# Side-chain swaps in a minibinder against dihydrofolate reductase

A phenylalanine on a helix of the target, dihydrofolate reductase, marked the binding site, beside a largely hydrophobic cleft with a basic rim. The starting design was a 76-residue minibinder. All structures and outcomes here came from computation, not from measurement.

Target sequence: MKKSLPLSLIAALAQNRVIGVDNSMPWHLPGDFKFFKATTLGKPIIMGRKTWDSLGRPLPGRLNIVVSRQTGLVLEGAEVYPSLEAAVARAEEWALEQGASELMLIGGAQLYSQGLEQADRLYLTRVALSPEGDAWFPEFDEQQWKRVSEVPNPPEGDKPAYSFEVWERR

Starting binder sequence: MKEEKIKKAIKEYEEEYFANLKDDPSEDEYYEFLDDMFKAVLKLFSKEAVKEALKDNPDYFGEDYYEYFWYVYLPQ

Predicted starting complex, target first:
Amino acid sequence: MKKSLPLSLIAALAQNRVIGVDNSMPWHLPGDFKFFKATTLGKPIIMGRKTWDSLGRPLPGRLNIVVSRQTGLVLEGAEVYPSLEAAVARAEEWALEQGASELMLIGGAQLYSQGLEQADRLYLTRVALSPEGDAWFPEFDEQQWKRVSEVPNPPEGDKPAYSFEVWERR
Amino acid sequence: MKEEKIKKAIKEYEEEYFANLKDDPSEDEYYEFLDDMFKAVLKLFSKEAVKEALKDNPDYFGEDYYEYFWYVYLPQ
């Protein structure tokens, strides 16, 4: 698809690329929430239906866009589109009107896989754990991507070490 | 019923935390407070009950309470 603003994926993932488990998260990182909010605020956010269902109401200060093929679906506080391509087009329209710098895809696993092919930037929180899980962030080819930033965070108390990484497509 | 008990538990934790502060917390300190508070609340109540109490009372709690709980404690 053609767009004038970058499409960015944002995700927290373990060393084995696990991004979540239906019943619990294997980490609780206040610093990662701070990063997520700071990075997404003021921007359009695109999510799958499962991610919306876990959220249940819109995140404030961001245009909430949900991708779902369910016809006639109405979600109060969000806009629903039948495909990632339609969602990205709408997100770009809104971002240009509002002066936002990028479009943010916030999950889940299925949508990350679809979006990676068109993504321009990755915001990855790499958590120093390898838990069992049922959802993964897709593998990506590091010959096509360059890590332009890494900010390590040491382990603290019962919280694992983690790093904030920014990757840009070459 | 569970909702009112959750609201009370959260308010009691808040009151103890803020009563012992010398200065306003930094943003980092505030988010650590949220995490510590929710860890304590989750020892008493299920994630589902806490989620519903926060979701149903957006003006009773701080605006970051629900987003933090969703992002940190609920599967995405």
């Amino acid at each position: 698809m053609k767009k004038s603003l970058p499409l960015s994926l944002i995700a927290a993932l373990a060393q084995n690329r696990v991004i979540g488990v239906d019943n619990s998260m294997p980490w609780h990182l206040p610093g990662d929430f701070k990063f997520f909010k700071a990075t997404t605020l003021g921007k359009p956010i695109i999510m799958g239906r499962k991610t919306w269902d876990s959220l249940g109401r819109p995140l404030p200060g961001r245009l909430n866009i949900v991708v779902s093929r369910q016809t006639g679906l109405v979600l109060e506080g969000a806009e629903v589109y039948p495909s990632l391509e339609a969602a990205v087009a709408r997100a770009e329209e809104w971002a240009l009107e509002q002066g936002a710098s990028e479009l943010m895809l916030i999950g889940g696993a299925q949508l990350y896989s679809q979006g990676l092919e068109q993504a321009d930037r990755l915001y990855l929180t790499r958590v120093a754990l390898s838990p069992e899980g049922d959802a993964w962030f897709p593998e990506f080819d590091e010959q096509q991507w360059k890590r332009v930033s890494e900010v390590p965070n040491p382990p603290e108390g019962d919280k694992p070490a983690y790093s904030f990484e920014v990757w840009e497509r070459r | 019923m569970k909702e009112e008990k959750i609201k009370k538990a959260i308010k009691e934790y808040e009151e103890e935390y803020f009563a012992n502060l010398k200065d306003d917390p930094s943003e980092d300190e505030y988010y650590e407070f949220l995490d510590d508070m929710f860890k304590a609340v989750l020892k008493l109540f299920s994630k589902e009950a806490v989620k519903e109490a926060l979701k149903d009372n957006p003006d009773y709690f701080g605006e970051d309470y629900y987003e933090y709980f969703w992002y940190v404690y609920l599967p995405q």

That phenylalanine, target Phe33, lay against binder Tyr31 from helix 2 and Glu67, Tyr68 and Tyr71 from helix 4. Each design was built on, and compared with, the best one so far, called the baseline.

## 1. Glu27Met + Glu32Ala

The prediction for Glu27Met + Glu32Ala was, in short, far worse. In helix 2, binder Glu27 had formed a salt bridge with target Lys34, while binder Glu32 had only grazed target Pro30. The variant could not be placed reliably on the target. Removing two acids may have weakened attraction to the basic rim, but neither swap was tested alone. The starting design remained the baseline.

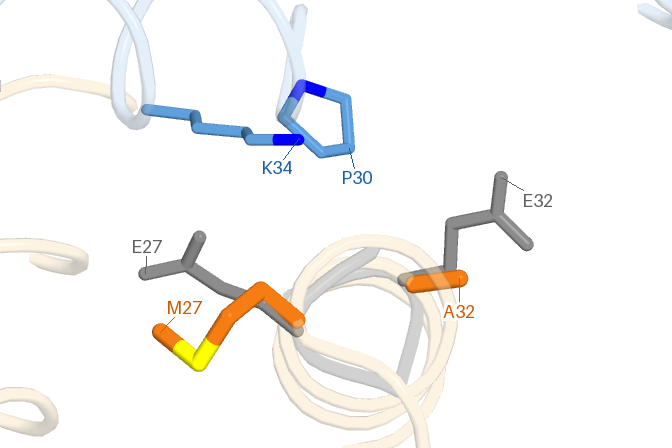
Glu27Met + Glu32Ala near target Pro30 and Lys34, with old side chains gray, new ones orange and target residues blue. These views use one predicted model apiece and draw its polar contacts as dashes; the text follows the consensus of the predictions, so the two can differ.

## 2. Leu74Met + Pro75Arg

In this binder, Leu74Met + Pro75Arg boosted predicted binding. Met74, at the end of helix 4, made only glancing contact, like the leucine before it. In the following loop, Pro75 had hydrogen-bonded through its backbone to target Ser54, whereas Arg75 reached farther and bonded to target Tyr112 and the Ile106 backbone. Binder Gln76 took up a backbone bond to target Ser54. Longer reach or a more flexible tail may have helped, and the pair entered the baseline.

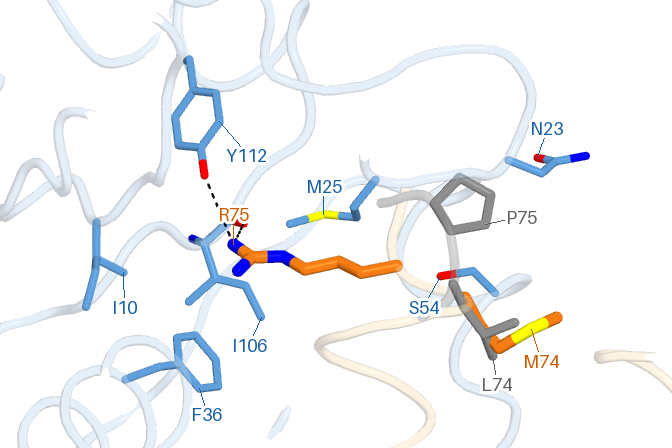
Leu74Met + Pro75Arg with target Met25, Phe36, Ser54, Ile106 and Tyr112.

## 3. Lys51Val + Lys55Thr + Tyr66Met

When Lys51Val + Lys55Thr + Tyr66Met was compared with the baseline, its computed binding was worse. In helix 3, Val51 lost the lysine's hydrogen bond to the target Ser54 backbone, although Thr55 settled closer to target Gly56 and Arg57. In helix 4, Tyr66 had bonded to the target Leu55 backbone and rested against Arg57, which Met66 scarcely reached. The losses along this target segment apparently outweighed the gains, and the swaps were dropped.

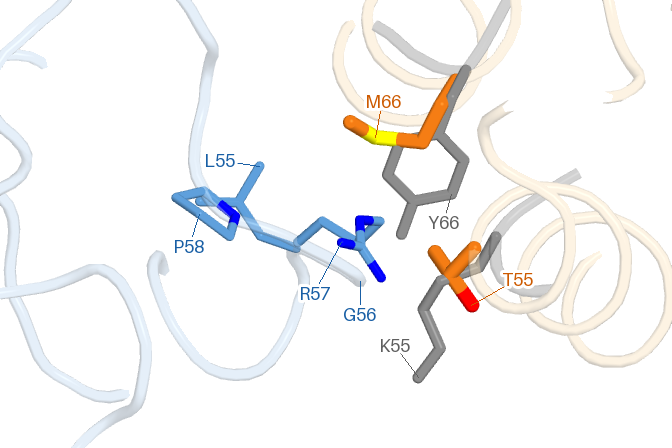
Lys55Thr + Tyr66Met beside target Leu55, Gly56 and Arg57.

## 4. Tyr68Phe + Met74Asn

With Tyr68Phe + Met74Asn introduced, the predicted verdict was impaired binding. Phe68 preserved the tyrosine's packing against target Pro30 and Phe33, and Asn74 added a hydrogen bond to the target Ser54 backbone. Elsewhere, binder Asp64 lost its packing against target Phe33 and Lys37. Contacts at the swapped positions did not explain the decline, and the baseline stood.

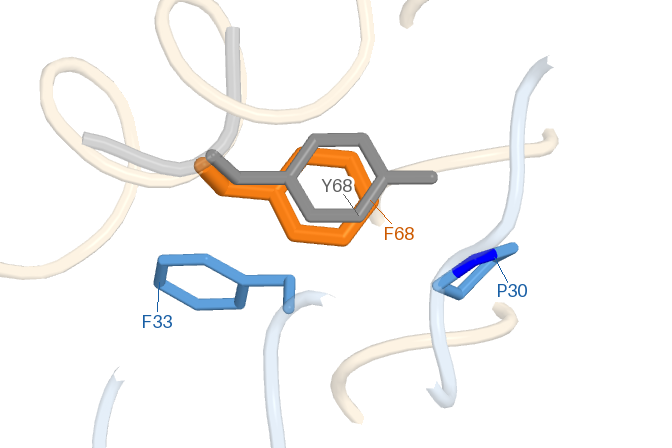
Tyr68Phe against target Pro30 and Phe33.

## 5. Glu67Gln + Arg75Tyr

Relative to the baseline, Glu67Gln + Arg75Tyr made the modelled interaction much weaker. Gln67 still lay against target Phe33 and Leu59, but the glutamate's salt bridge to target Arg62 became a hydrogen bond. Tyr75 kept the bond to target Ile106, lost that to Tyr112, and gained packing against Met25, Phe36 and Thr51. The missing charge pair was a plausible cause, though the tyrosine could have contributed. Neither swap was kept.

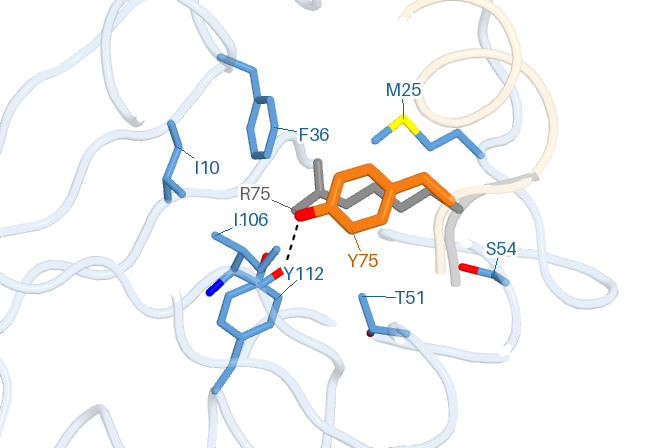
Arg75Tyr among target Met25, Phe36, Thr51, Ile106 and Tyr112.

## 6. Asp35Leu + Trp70Met

Put briefly, Asp35Leu + Trp70Met was predicted to be far worse. Asp35 in helix 2 had touched target Pro30 and paired with Lys159. Trp70 in helix 4 had nestled among target Phe36, Leu55 and Leu59 while hydrogen-bonding to Ser54. No dependable complex emerged, so the new contacts were unknown. Methionine probably could not replace the broad indole ring and its hydrogen-bond donor, although that swap was not isolated. The design was discarded.

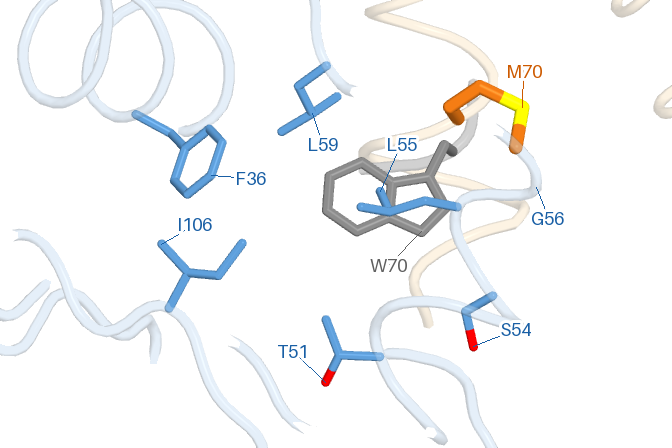
Trp70Met among target Phe36, Ser54, Leu55 and Leu59.

## 7. Ser26Thr + Asp35Tyr + Val72Thr

Ser26Thr + Asp35Tyr + Val72Thr increased this binder's expected affinity. Tyr35 gave up the salt bridge to target Lys159 but spread its ring across His28, Pro30 and Lys159 and hydrogen-bonded to Asp158. Thr72 in helix 4 met target His28 as the similarly shaped valine had, and binder loop position 26 still made no lasting contact. Binder Arg75 lost its bonds to target Ile106 and Tyr112, suggesting that they were dispensable. Broader packing at position 35 may have contributed, and all three swaps were carried forward.

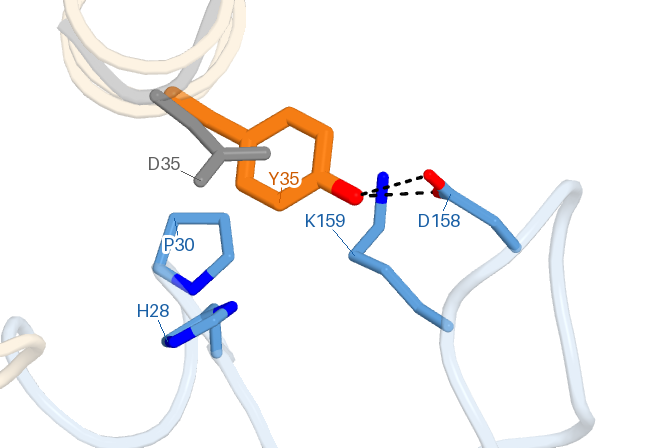
Asp35Tyr with target His28, Pro30, Asp158 and Lys159.

## 8. Tyr35Leu + Tyr68Phe

Assessed against the new baseline, Tyr35Leu + Tyr68Phe had better predicted binding. Leu35 retained only the packing against target Pro30, while Phe68 covered target Pro30 and Phe33 as tyrosine had. Binder Lys55 and Pro58 gained contact with target Arg57. The nonpolar patch around target Pro30 may suit side chains without hydroxyl groups, but the two effects could not be separated. Both swaps joined the baseline. The success of a design containing Phe68 also made Met74Asn the likelier liability in design 4.

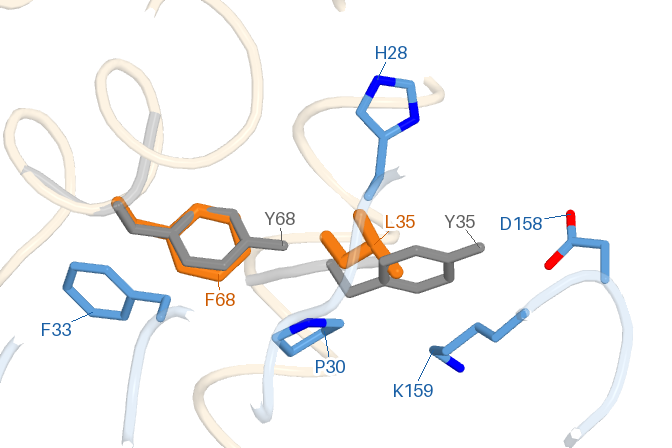
Tyr35Leu + Tyr68Phe near target His28, Pro30, Phe33 and Lys159.

## 9. Leu54Glu + Tyr66Phe + Glu67Trp

Introducing Leu54Glu + Tyr66Phe + Glu67Trp brought a large impairment in computed binding. Glu54 in helix 3 lost the leucine's faint contact with target Arg57. Phe66 stayed against that arginine but no longer bonded to or packed against target Leu55. Trp67 extended over target Phe33, Leu55, Arg57, Leu59 and Pro60, at the cost of the Arg62 salt bridge. As in design 5, added packing seemed a poor substitute for that charge pair. The baseline was unchanged.

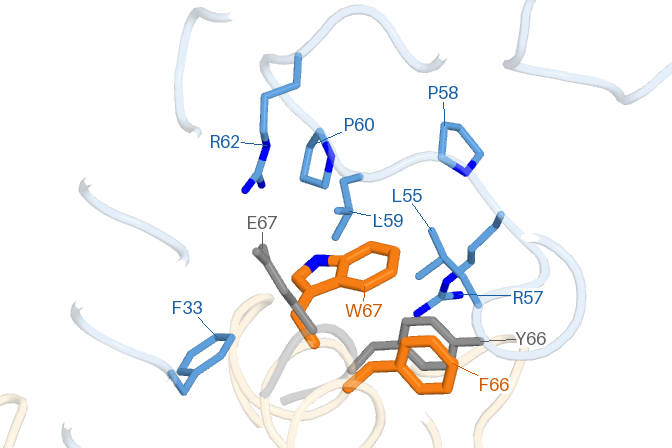
Tyr66Phe + Glu67Trp with target Phe33, Leu55, Arg57, Leu59 and Arg62.

## 10. Glu15Ala + Tyr66Phe

Compared with the baseline, Glu15Ala + Tyr66Phe left the predicted interaction about as strong. Binder position 15, in helix 1, had no stable target contact before or after. Phe66 lost the hydrogen bond to the target Leu55 backbone but remained against Leu55 and Arg57, suggesting that the ring mattered more than its hydroxyl. The swaps were not adopted.

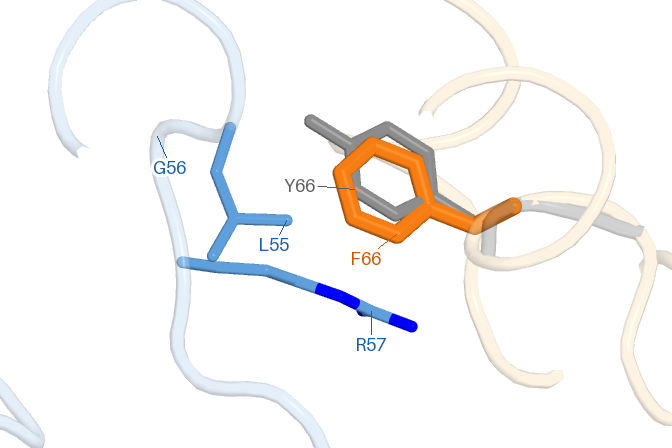
Tyr66Phe beside target Leu55, Gly56 and Arg57.

## 11. Tyr13Lys + Tyr66Phe

In a word, the predicted effect of Tyr13Lys + Tyr66Phe was neutral. Neither residue at binder position 13, in helix 1, engaged the target steadily, and Phe66 again kept the packing without the hydrogen bond. Binder Lys47 gained a bond to the target Asn23 backbone, while binder Lys55 and Pro58 lost contacts with target Arg57. The baseline was retained. This repeated tolerance of Phe66 pointed to the other swaps as the source of the decline in design 9.

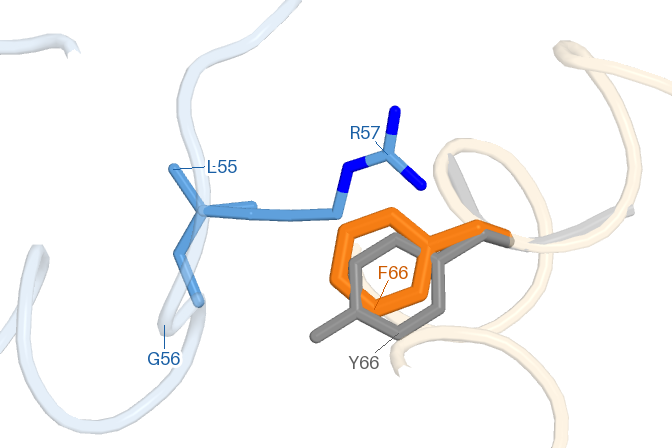
Tyr66Phe with the target segment from Leu55 to Arg57.

## 12. Lys39Met + Tyr66Met + Arg75Asn

In this binder, Lys39Met + Tyr66Met + Arg75Asn sharply reduced predicted binding. Lys39 in helix 2 had formed a salt bridge with target Asp158, and binder Tyr66 had leaned on target Leu55 and Arg57. Binder Arg75 by then only brushed target Ala12, Met25, Asp32 and Ser54. The variant's placement was too uncertain to assign contacts. Losing the salt bridge and the ring together may have been costly, and the design was set aside.

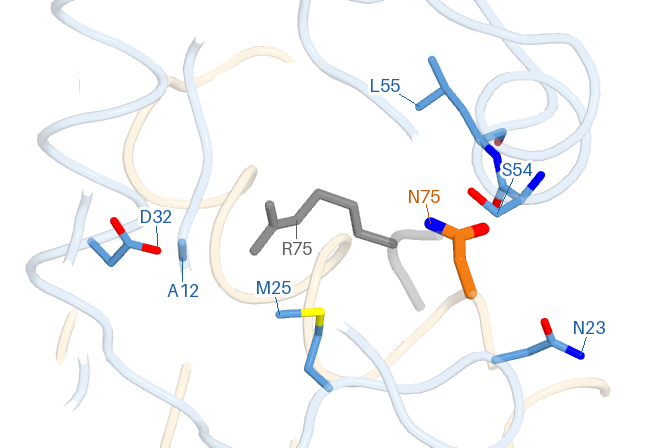
Arg75Asn, with the variant overlaid on the baseline's pose, near target Ala12, Met25, Asp32 and Ser54.

## 13. Phe68Val + Thr72Ser

The Phe68Val + Thr72Ser variant was judged far worse than the baseline in modelled binding. Val68 still met target Phe33 but no longer covered Pro30. Ser72 exchanged packing against target His28 for a backbone hydrogen bond to it, and binder Asp64 lost its packing against target Phe33 and Lys37. Shrinking both side chains probably loosened the fit of helix 4. Neither swap was carried forward.

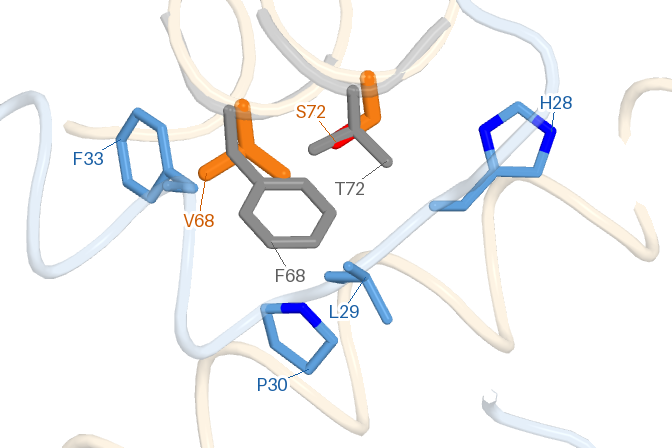
Phe68Val + Thr72Ser facing target His28, Leu29, Pro30 and Phe33.

## 14. Phe68Ile + Met74Lys + Gln76Leu

Once Phe68Ile + Met74Lys + Gln76Leu was introduced, the prediction was severely impaired binding. Binder Phe68 had covered target Pro30 and Phe33, whereas binder Met74 had been peripheral. The terminal Gln76 had rested against target Asn23 and Ser54, bonding through its backbone to Thr51 and Ser54. No trustworthy arrangement of the complex was found. Loss of the ring at position 68 fitted the pattern of design 13, though the new charge or altered terminus could also have mattered. The baseline held.

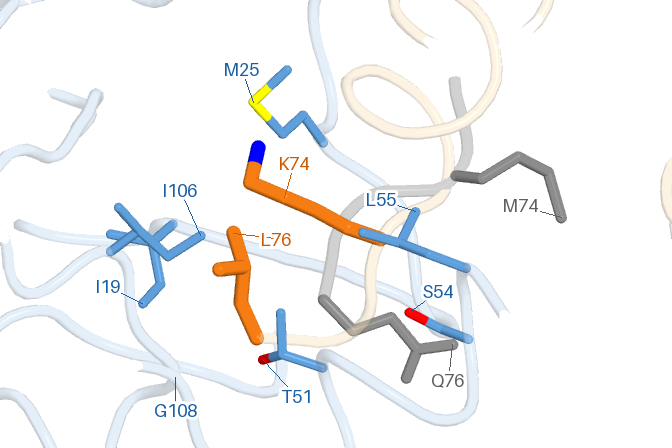
Met74Lys + Gln76Leu near target Met25, Thr51, Ser54 and Leu55.

## 15. Glu32Gln + Thr72Gln

Relative to the baseline, Glu32Gln + Thr72Gln made the computed interaction far weaker. Binder Glu32 had by then formed a salt bridge with target Lys159, which Gln32 reduced to a hydrogen bond. Gln72 stayed against target His28 and added hydrogen bonds to His28 and Leu29, but binder Lys55 and Pro58 lost contacts with target Arg57. The lost charge, echoing design 1, or a shift imposed by the longer side chain may have been responsible. Both swaps were rejected.

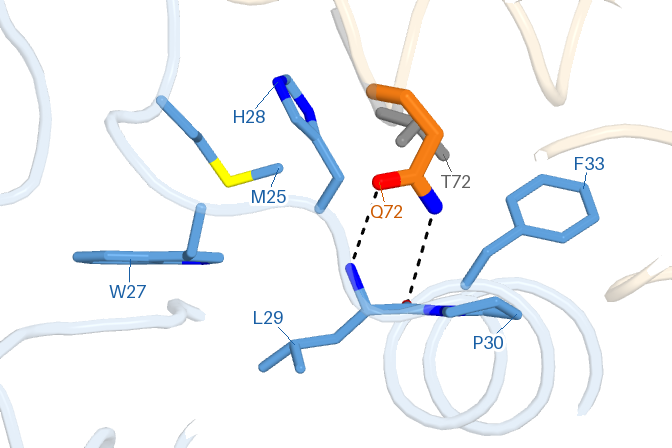
Thr72Gln beside target Trp27, His28, Leu29 and Pro30.

## The best design and what the predictions favored

Design 8 was the best overall, with a confidently modelled interface and far better predicted binding than the start. Its net changes were Ser26Thr + Asp35Leu + Tyr68Phe + Val72Thr + Leu74Met + Pro75Arg.

Final binder sequence: MKEEKIKKAIKEYEEEYFANLKDDPTEDEYYEFLLDMFKAVLKLFSKEAVKEALKDNPDYFGEDYYEFFWYTYMRQ

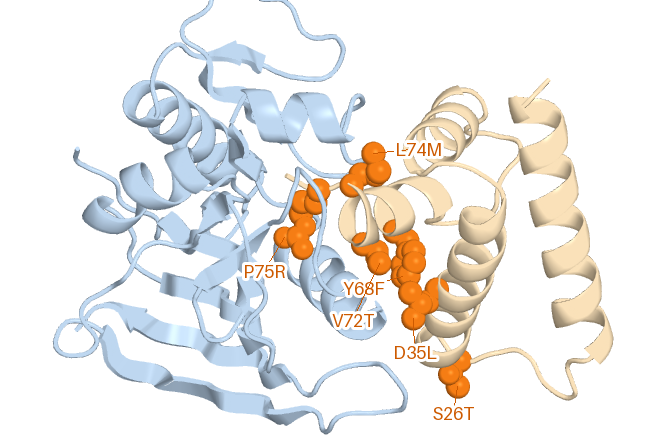
The final complex, with the target pale blue, the binder pale orange and side chains that differ from the start as orange spheres.

Because swaps always came in groups, preferences at single positions remained inferences. The predictions favored an aromatic face on binder helix 4: Trp70 among target Phe36, Leu55 and Leu59, and Phe68 over target Pro30 and Phe33. Binder Tyr71, never varied, met target Asp32, Phe33 and Phe36. Binder position 66 accepted tyrosine or phenylalanine, position 72 suited a compact branched residue against target His28, and leucine at position 35 suited target Pro30. Binder Met74 and Arg75 were favored as a pair, although their final contacts did not explain why.

Around this core, the predictions favored complementary charges: binder Glu67 with target Arg62, binder Glu32 with target Lys159, binder Lys39 with target Asp158, and binder acids near target Lys34 and Lys37. They disfavored designs that removed the charge at binder positions 27, 32, 39 or 67, or the ring at positions 66, 68 or 70, even when new hydrogen bonds or packing appeared in exchange.